# Reading a Helix Against Elongation Factor P

The target is Elongation factor P from Gammaproteobacteria; the sequence shown may be one domain of it.

Target sequence: MKYSTNQFKQGLKILIDGEPCSIISYEFHKPGKGQAVMRTKLYNLRTQKVWDRTFKSGENVEEADILEKDFQFLYSESKYYVFMDQSSFEQIEVPFDKLTNVKDWLDGEEECKILFWNGEVLNIELPNFVNKEIIKTEPGLKGDTVSNTLKPALISSGKEIQVPIFINEGDMIKIDTRDGSYASRAKNDE

Starting binder sequence: MSREEIEAELAAAKKHFHQKVFLKARALHKYKKSGDIDDKREVIRIGFEVAAAKQRVRELEAMLQ

Co-folded model of the target and the binder:
Amino acid sequence: MKYSTNQFKQGLKILIDGEPCSIISYEFHKPGKGQAVMRTKLYNLRTQKVWDRTFKSGENVEEADILEKDFQFLYSESKYYVFMDQSSFEQIEVPFDKLTNVKDWLDGEEECKILFWNGEVLNIELPNFVNKEIIKTEPGLKGDTVSNTLKPALISSGKEIQVPIFINEGDMIKIDTRDGSYASRAKNDE
Amino acid sequence: MSREEIEAELAAAKKHFHQKVFLKARALHKYKKSGDIDDKREVIRIGFEVAAAKQRVRELEAMLQ
């Protein structure tokens, strides 16, 4: 299937130079002279890199046939993660080296999307936020409480993050998986 | 029970069933690694919970026929 530039929208999956990409943003531009263009920011789904691409207005691009399926993390083995399909309950093994930046977040019951391209695992989309327990942190520094002072804390995966000084060991917190930052306290069993 | 009430209960029963299947998969993995009889008993116990949860889904689906 092919798309013209006037069909572009956020999240559209397209094939550019053999690479599966997702459109992040697009902007039509008509110069005073010359051809109208569509300026885009693209996310390469295989390399996980963002780049800019400008298309001639009316240019055709091929669809990237991306299949997204809902999975839940089961457990890790020695060389791979195991996930269960939430519809079929079939289990899949994904080698550690296929996925980057997930080990700090996959230690519970995380629900995620797995992207397939040409019948193979392409990537995984972690939830933007996860809830994790604080395993260890030091008491806050009294006297500097007028500002939002942060302190180091260890979460269940062993990762160190920065949290507000009012956070205690045993607290459940919400963490942004995209940058590892503290987002908020998590309510019990949320 | 109204149809709307049955549909809501069916959605909850399906979620509960999916959770039991998930827990059984984890329990089985633990038993396969440990070989421990207590882990085997846990797999069996959850297996009965899966069967019960599946039956509840089937009952609610039948009520919507």

Every structure and every change in binding described here was computed by a structure prediction model, and none was measured in a laboratory.

## Position 18, beside F89

The first mutant carried one substitution, H18Y. Binder residue H18 sat on helix 1 of the starting design, the first working design, where it packed against F89 on a strand of the target. Under H18Y, affinity for the target was predicted to go up. Y18 kept the contact with F89, added M84 and Q86 of the target, and formed a hydrogen bond to the target's Q72. Binder residue R26 also gained packing against the target's E109. A likely reason is that the larger aromatic ring covered more of this mostly hydrophobic patch than histidine could. Y18 was carried forward.

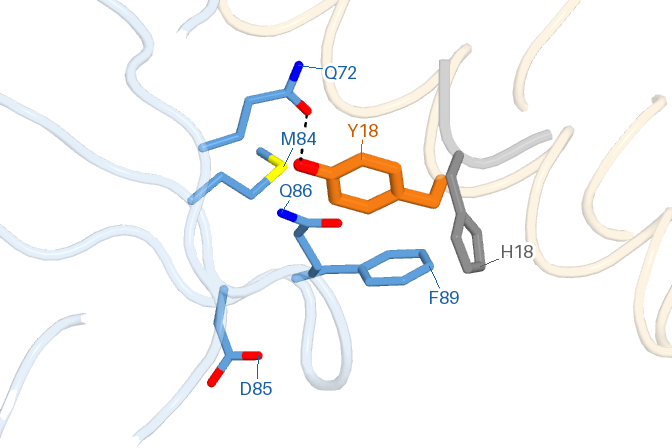
Close-up of H18Y, with the old side chain in gray, the new one in orange and target residues Q72, M84, D85, Q86 and F89 in blue. Throughout, dashed lines are the polar contacts of just the one model drawn; the text counts only contacts that most of the models share.

## Positions 25, 14 and 45

The next mutant was A25L. A25 lay further along helix 1, its small methyl group resting against L74 on a target strand. A25L, applied to this binder, was predicted to yield a much looser binder of the target. The model could not place the mutant with any certainty, so no new contacts can be read from it. One inference is that the helix ran too close to the target here to admit a bulkier side chain. A25 stayed in the working design.

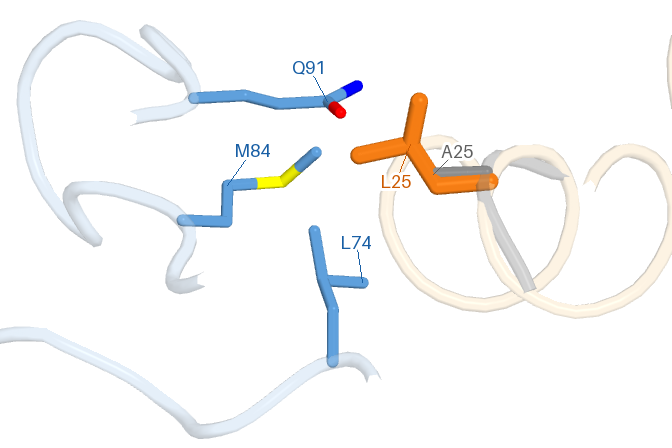
Close-up of A25L, with the mutant laid onto the earlier pose and target residues L74, M84 and Q91 drawn.

Two substitutions then came together, K14E/R45K. K14, near the start of the helix 1 contact region, only grazed the target's F89, while R45 on helix 2 had no lasting contact with the target. After K14E/R45K, the binder was predicted to show a large loss in affinity relative to the working design. Again the predicted placement was too uncertain to interpret. K14E reversed a charge near the target's acidic E90, whereas R45K preserved one, so the first is the likelier culprit; the pair was never separated, however. Neither substitution was kept.

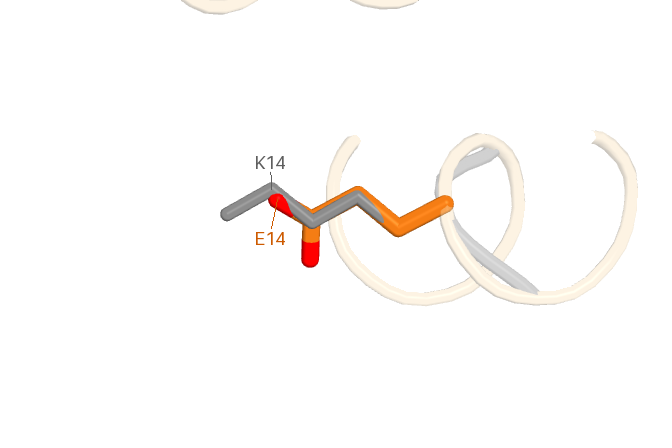
Close-up of K14E, with the mutant laid onto the earlier pose and no target residue near enough to be drawn.

## Positions 17, 18 and 14

The next mutant paired F17W/Y18F. F17 packed against the target's F89, and its neighbor Y18 covered M84, Q86 and F89 while holding its hydrogen bond to Q72. Under F17W/Y18F, affinity for the target was predicted to go up. W17 still packed against F89. F18 gave up the hydrogen bond but stayed packed against Q72, M84, Q86 and F89. Perhaps the broader tryptophan ring suited F89, and the greasier phenylalanine suited its mostly hydrophobic surroundings, though the two effects cannot be told apart. Both W17 and F18 entered the working design.

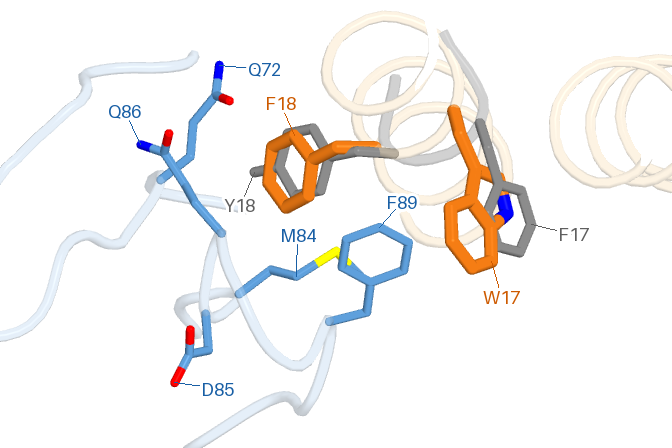
Close-up of F17W/Y18F, with target residues Q72, M84, D85, Q86 and F89 drawn.

K14A/F18M followed. K14 still made only a glancing contact with F89, while F18 was packed against Q72, M84, Q86 and F89. K14A/F18M, applied to this binder, was predicted to yield a much looser binder of the target. A14 touched nothing steadily, and M18 kept Q86 and F89 but lost Q72 and M84. Further along the helix, R26 lost its packing against the target's L74 and E109. A flexible methionine probably filled this patch less well than a flat aromatic ring, but K14A may have contributed. The working design kept K14 and F18.

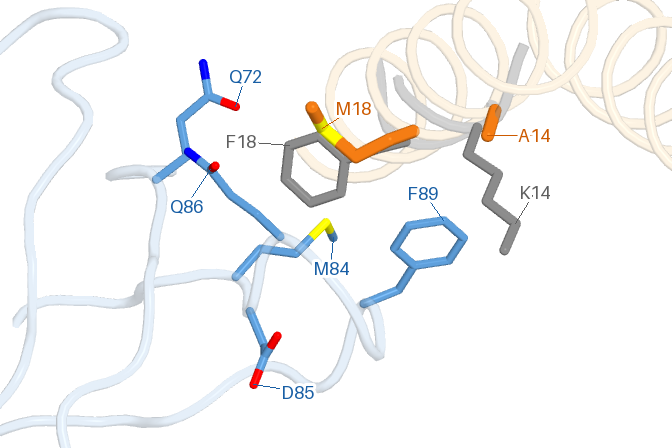
Close-up of K14A/F18M, with target residues Q72, M84, D85, Q86 and F89 drawn.

## Positions 25, 22 and 23

A25S returned to the alanine resting on the target's L74. After A25S, the binder was predicted to show a large loss in affinity relative to the working design. No reliable placement emerged, so the contacts cannot explain the result. Serine is only slightly larger than alanine, but it is polar, and a hydroxyl group may have been unwelcome against L74. Alanine remained at position 25.

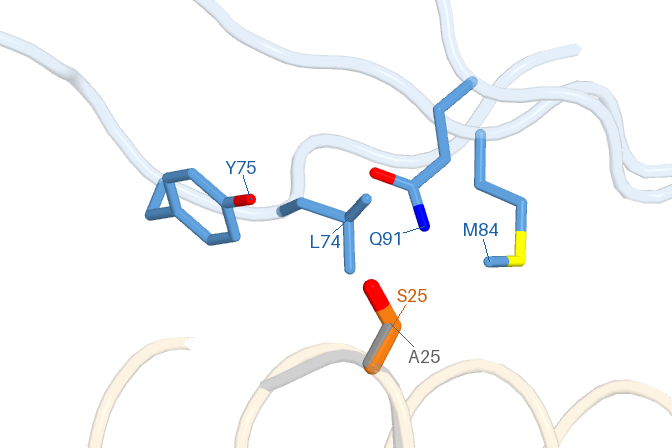
Close-up of A25S, with the mutant laid onto the earlier pose and target residues L74, Y75, M84 and Q91 drawn.

The next mutant was F22Y. F22 was a broad anchor in the middle of helix 1, packed against Q72, F73, L74 and M84 on the target's strands and E109 in a loop. Under F22Y, affinity for the target was predicted to go down sharply. Y22 retained Q72, L74 and E109 but lost F73 and M84, and R26 no longer packed against E109. The added hydroxyl may have fitted poorly among the hydrophobic residues. F22 stayed for the time being.

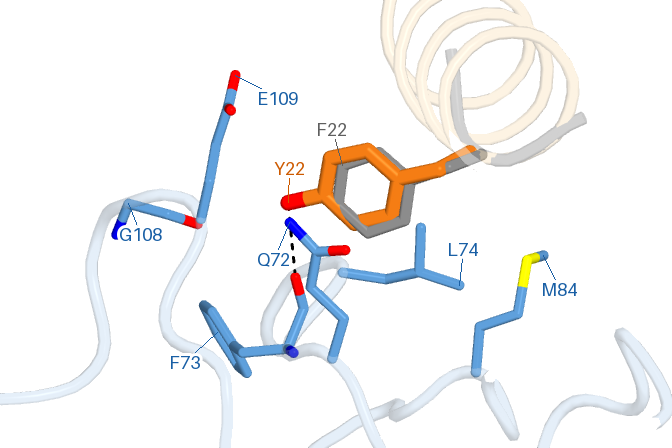
Close-up of F22Y, with target residues Q72, F73, L74, M84, G108 and E109 drawn.

The same substitution then appeared in company, as F22Y/L23A/K54E. F22 was the anchor just described; L23, beside it, only brushed the target's E109, and K54 on helix 2 made no steady contact. F22Y/L23A/K54E, applied to this binder, was predicted to yield a tighter binder of the target. This time Y22 kept all five of the phenylalanine's packing contacts and added a hydrogen bond to the backbone of the target's F73. A23 and E54 had no steady contact. Because F22Y had fared badly alone, the gain depended on its companions; perhaps the smaller A23 gave the tyrosine room, but the contacts do not show which companion mattered. All three substitutions were carried forward.

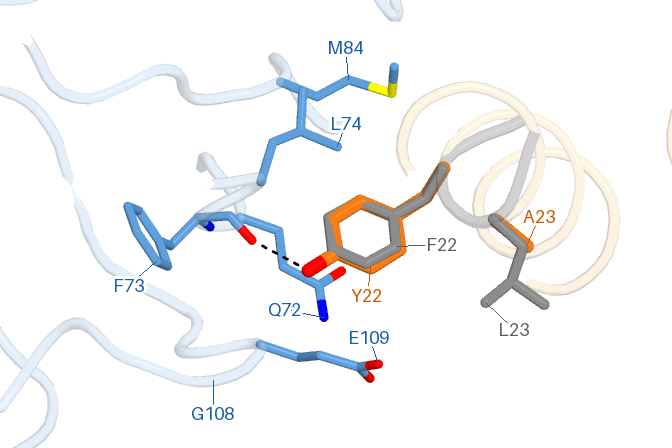
Close-up of F22Y/L23A, with target residues Q72, F73, L74, M84, G108 and E109 drawn.

## Position 18 again

F18Q tested a polar side chain where F18 packed against Q72, M84, Q86 and F89. After F18Q, the binder was predicted to show a loss in affinity relative to the working design. Q18 formed a hydrogen bond to the target's Q72 and still packed against Q86 and F89, but it no longer reached M84. The new hydrogen bond probably did not repay the lost hydrophobic contact. F18 was retained.

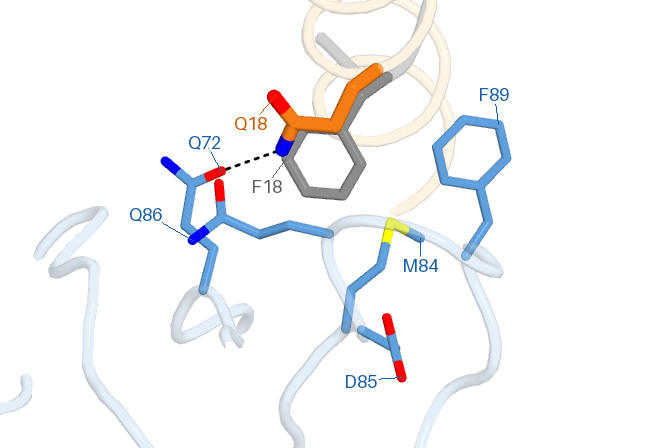
Close-up of F18Q, with target residues Q72, M84, D85, Q86 and F89 drawn.

F18A cut the same side chain back to a methyl group, at a position where the ring had spanned four target residues. Under F18A, affinity for the target was predicted to go down. Only the contact with F89 survived. The simplest inference is that alanine was too small to cover the patch. Again, F18 stayed.

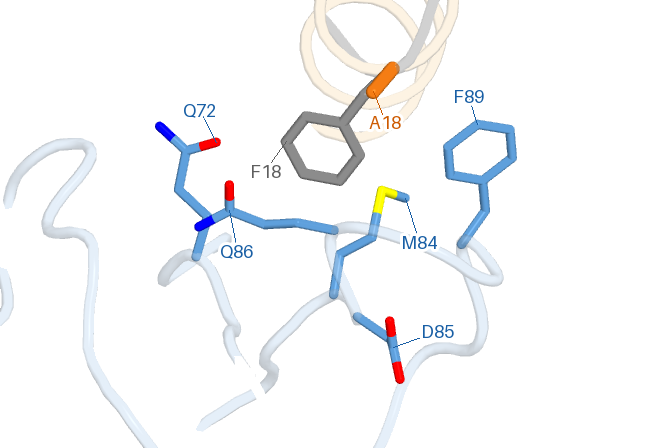
Close-up of F18A, with target residues Q72, M84, D85, Q86 and F89 drawn.

## Position 26 and its neighbors

R26P changed the arginine on helix 1 that faced the target's loop residues G108 and E109. R26 made hydrogen bonds to the backbone of L74 and G108, and it both packed against E109 and formed a salt bridge with it. R26P, applied to this binder, was predicted to yield a much looser binder of the target. P26 left only faint contacts with L74 and Y75. Proline carries no charge to pair with E109 and tends to disrupt a helix, so either effect could have contributed. R26 was kept.

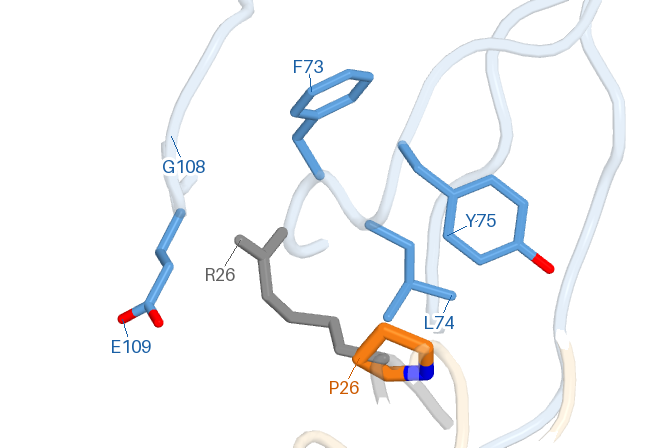
Close-up of R26P, with target residues F73, L74, Y75, G108 and E109 drawn.

Q19Y came next. Q19, also on helix 1, made only a slight contact with the target's Q72. After Q19Y, the binder was predicted to show parity in affinity with the working design. Y19 made no steady contact. This position probably lay too far to the side of the interface for an extra ring to matter. Q19 remained.

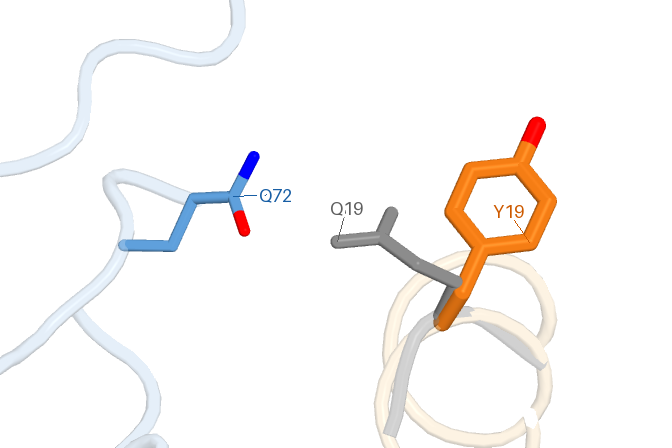
Close-up of Q19Y, with target residue Q72 drawn.

F18W/Y22R/R26E altered three contact residues at once: F18 on the patch around F89, Y22 in the center with its hydrogen bond to the backbone of F73, and R26 with its salt bridge to E109. Under F18W/Y22R/R26E, affinity for the target was predicted to go down sharply. The model settled on no dependable placement. R26E would set a negative charge against E109, and Y22R would replace an aromatic ring with a charge among hydrophobic residues; either could have hurt, and F18W cannot be judged separately. None was adopted.

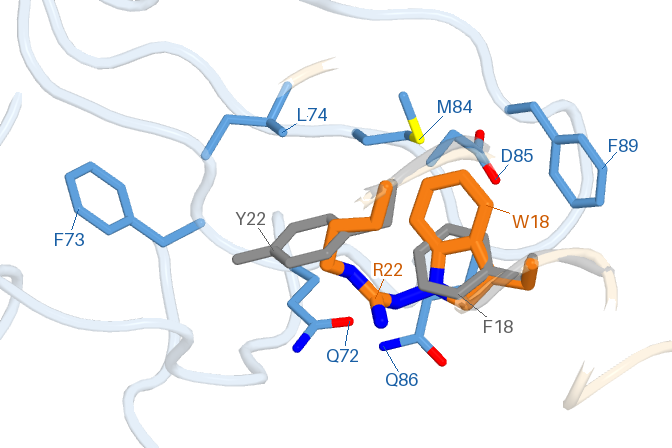
Close-up of F18W/Y22R, with the mutant laid onto the earlier pose and target residues Q72, F73, L74, M84, D85, Q86 and F89 drawn.

R26K made a milder change at the arginine bound to L74, G108 and E109. R26K, applied to this binder, was predicted to yield a binder of the target equivalent to the working design. K26 made only light contact with those three residues, so the contacts alone do not explain the parity. The retained positive charge near E109 may be part of the answer. The working design kept R26.

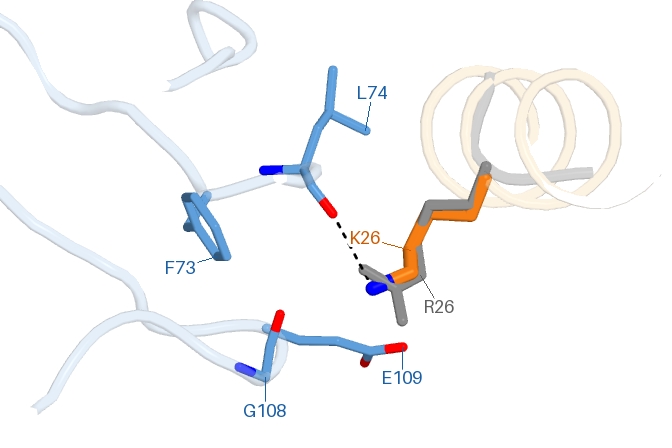
Close-up of R26K, with target residues F73, L74, G108 and E109 drawn.

F18L/A25Q/R26F changed F18 on the F89 patch, A25 against L74, and R26 beside E109. After F18L/A25Q/R26F, the binder was predicted to show a large loss in affinity relative to the working design. The binder also settled in a different pose. L18 now packed against the target's E90, Q25 packed against and hydrogen-bonded to K69, and F26 packed against L67, F116, W117, N118 and G119. The mutant gave up an aromatic ring at 18 and a positive charge at 26, which may have weakened its hold on the original site, but the three effects cannot be separated. None was kept.

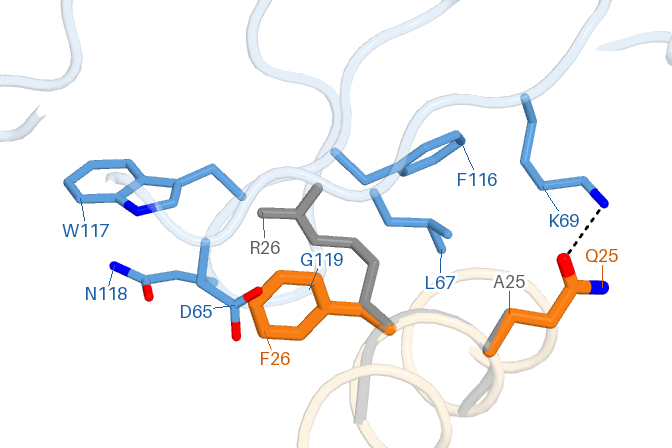
Close-up of A25Q/R26F, with the old binder laid onto the new pose and target residues D65, L67, K69, F116, W117, N118 and G119 drawn.

## The final design and what this target wants

The best design overall was the one carrying F17W, H18F, F22Y, L23A and K54E relative to the start. Its affinity was predicted to be far better than that of the starting design, and the model placed its interface with confidence.

Final binder sequence: MSREEIEAELAAAKKHWFQKVYAKARALHKYKKSGDIDDKREVIRIGFEVAAAEQRVRELEAMLQ

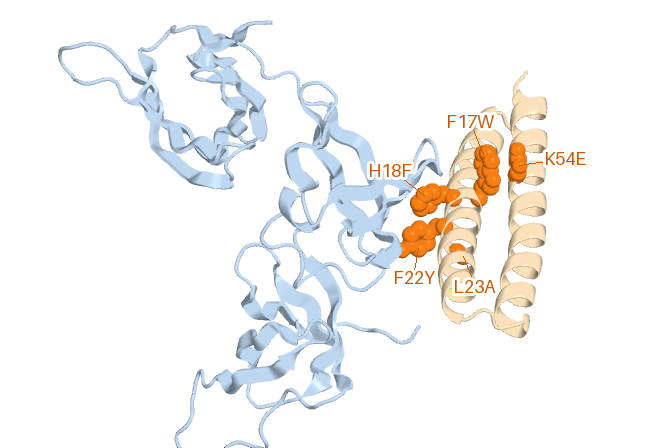
The whole final complex, with the target in pale blue, the binder in pale orange and the side chains that differ from the start as orange spheres.

The predictions favor a single helix face, on helix 1, laid across the target's strands. At position 18 they favor an aromatic side chain over F89 and M84: histidine, glutamine and alanine all fell short, and methionine and leucine appeared only in losing combinations. Tryptophan at 17 is a reasonable partner against F89, although its own share of the gain was never isolated.

Position 22 calls for a large aromatic ring among Q72, F73, L74 and M84. Tyrosine is favored there only alongside L23A and K54E; without them, phenylalanine was predicted to be better. Position 25 favors alanine, since both leucine and serine were predicted to cost a great deal. Position 26 favors a positive charge near E109, with lysine predicted to serve as well as arginine, while proline is best avoided. V21, against M84 and F89, and H29, against Y75 and E77, also contribute contacts but were never varied.

The predictions also advise caution with a negative charge at 14 or 26, though each was tried only in combination. More broadly, a new hydrogen bond was not enough when it cost hydrophobic coverage, as F18Q showed, and a substitution that failed alone could still belong to a better design, as F22Y showed.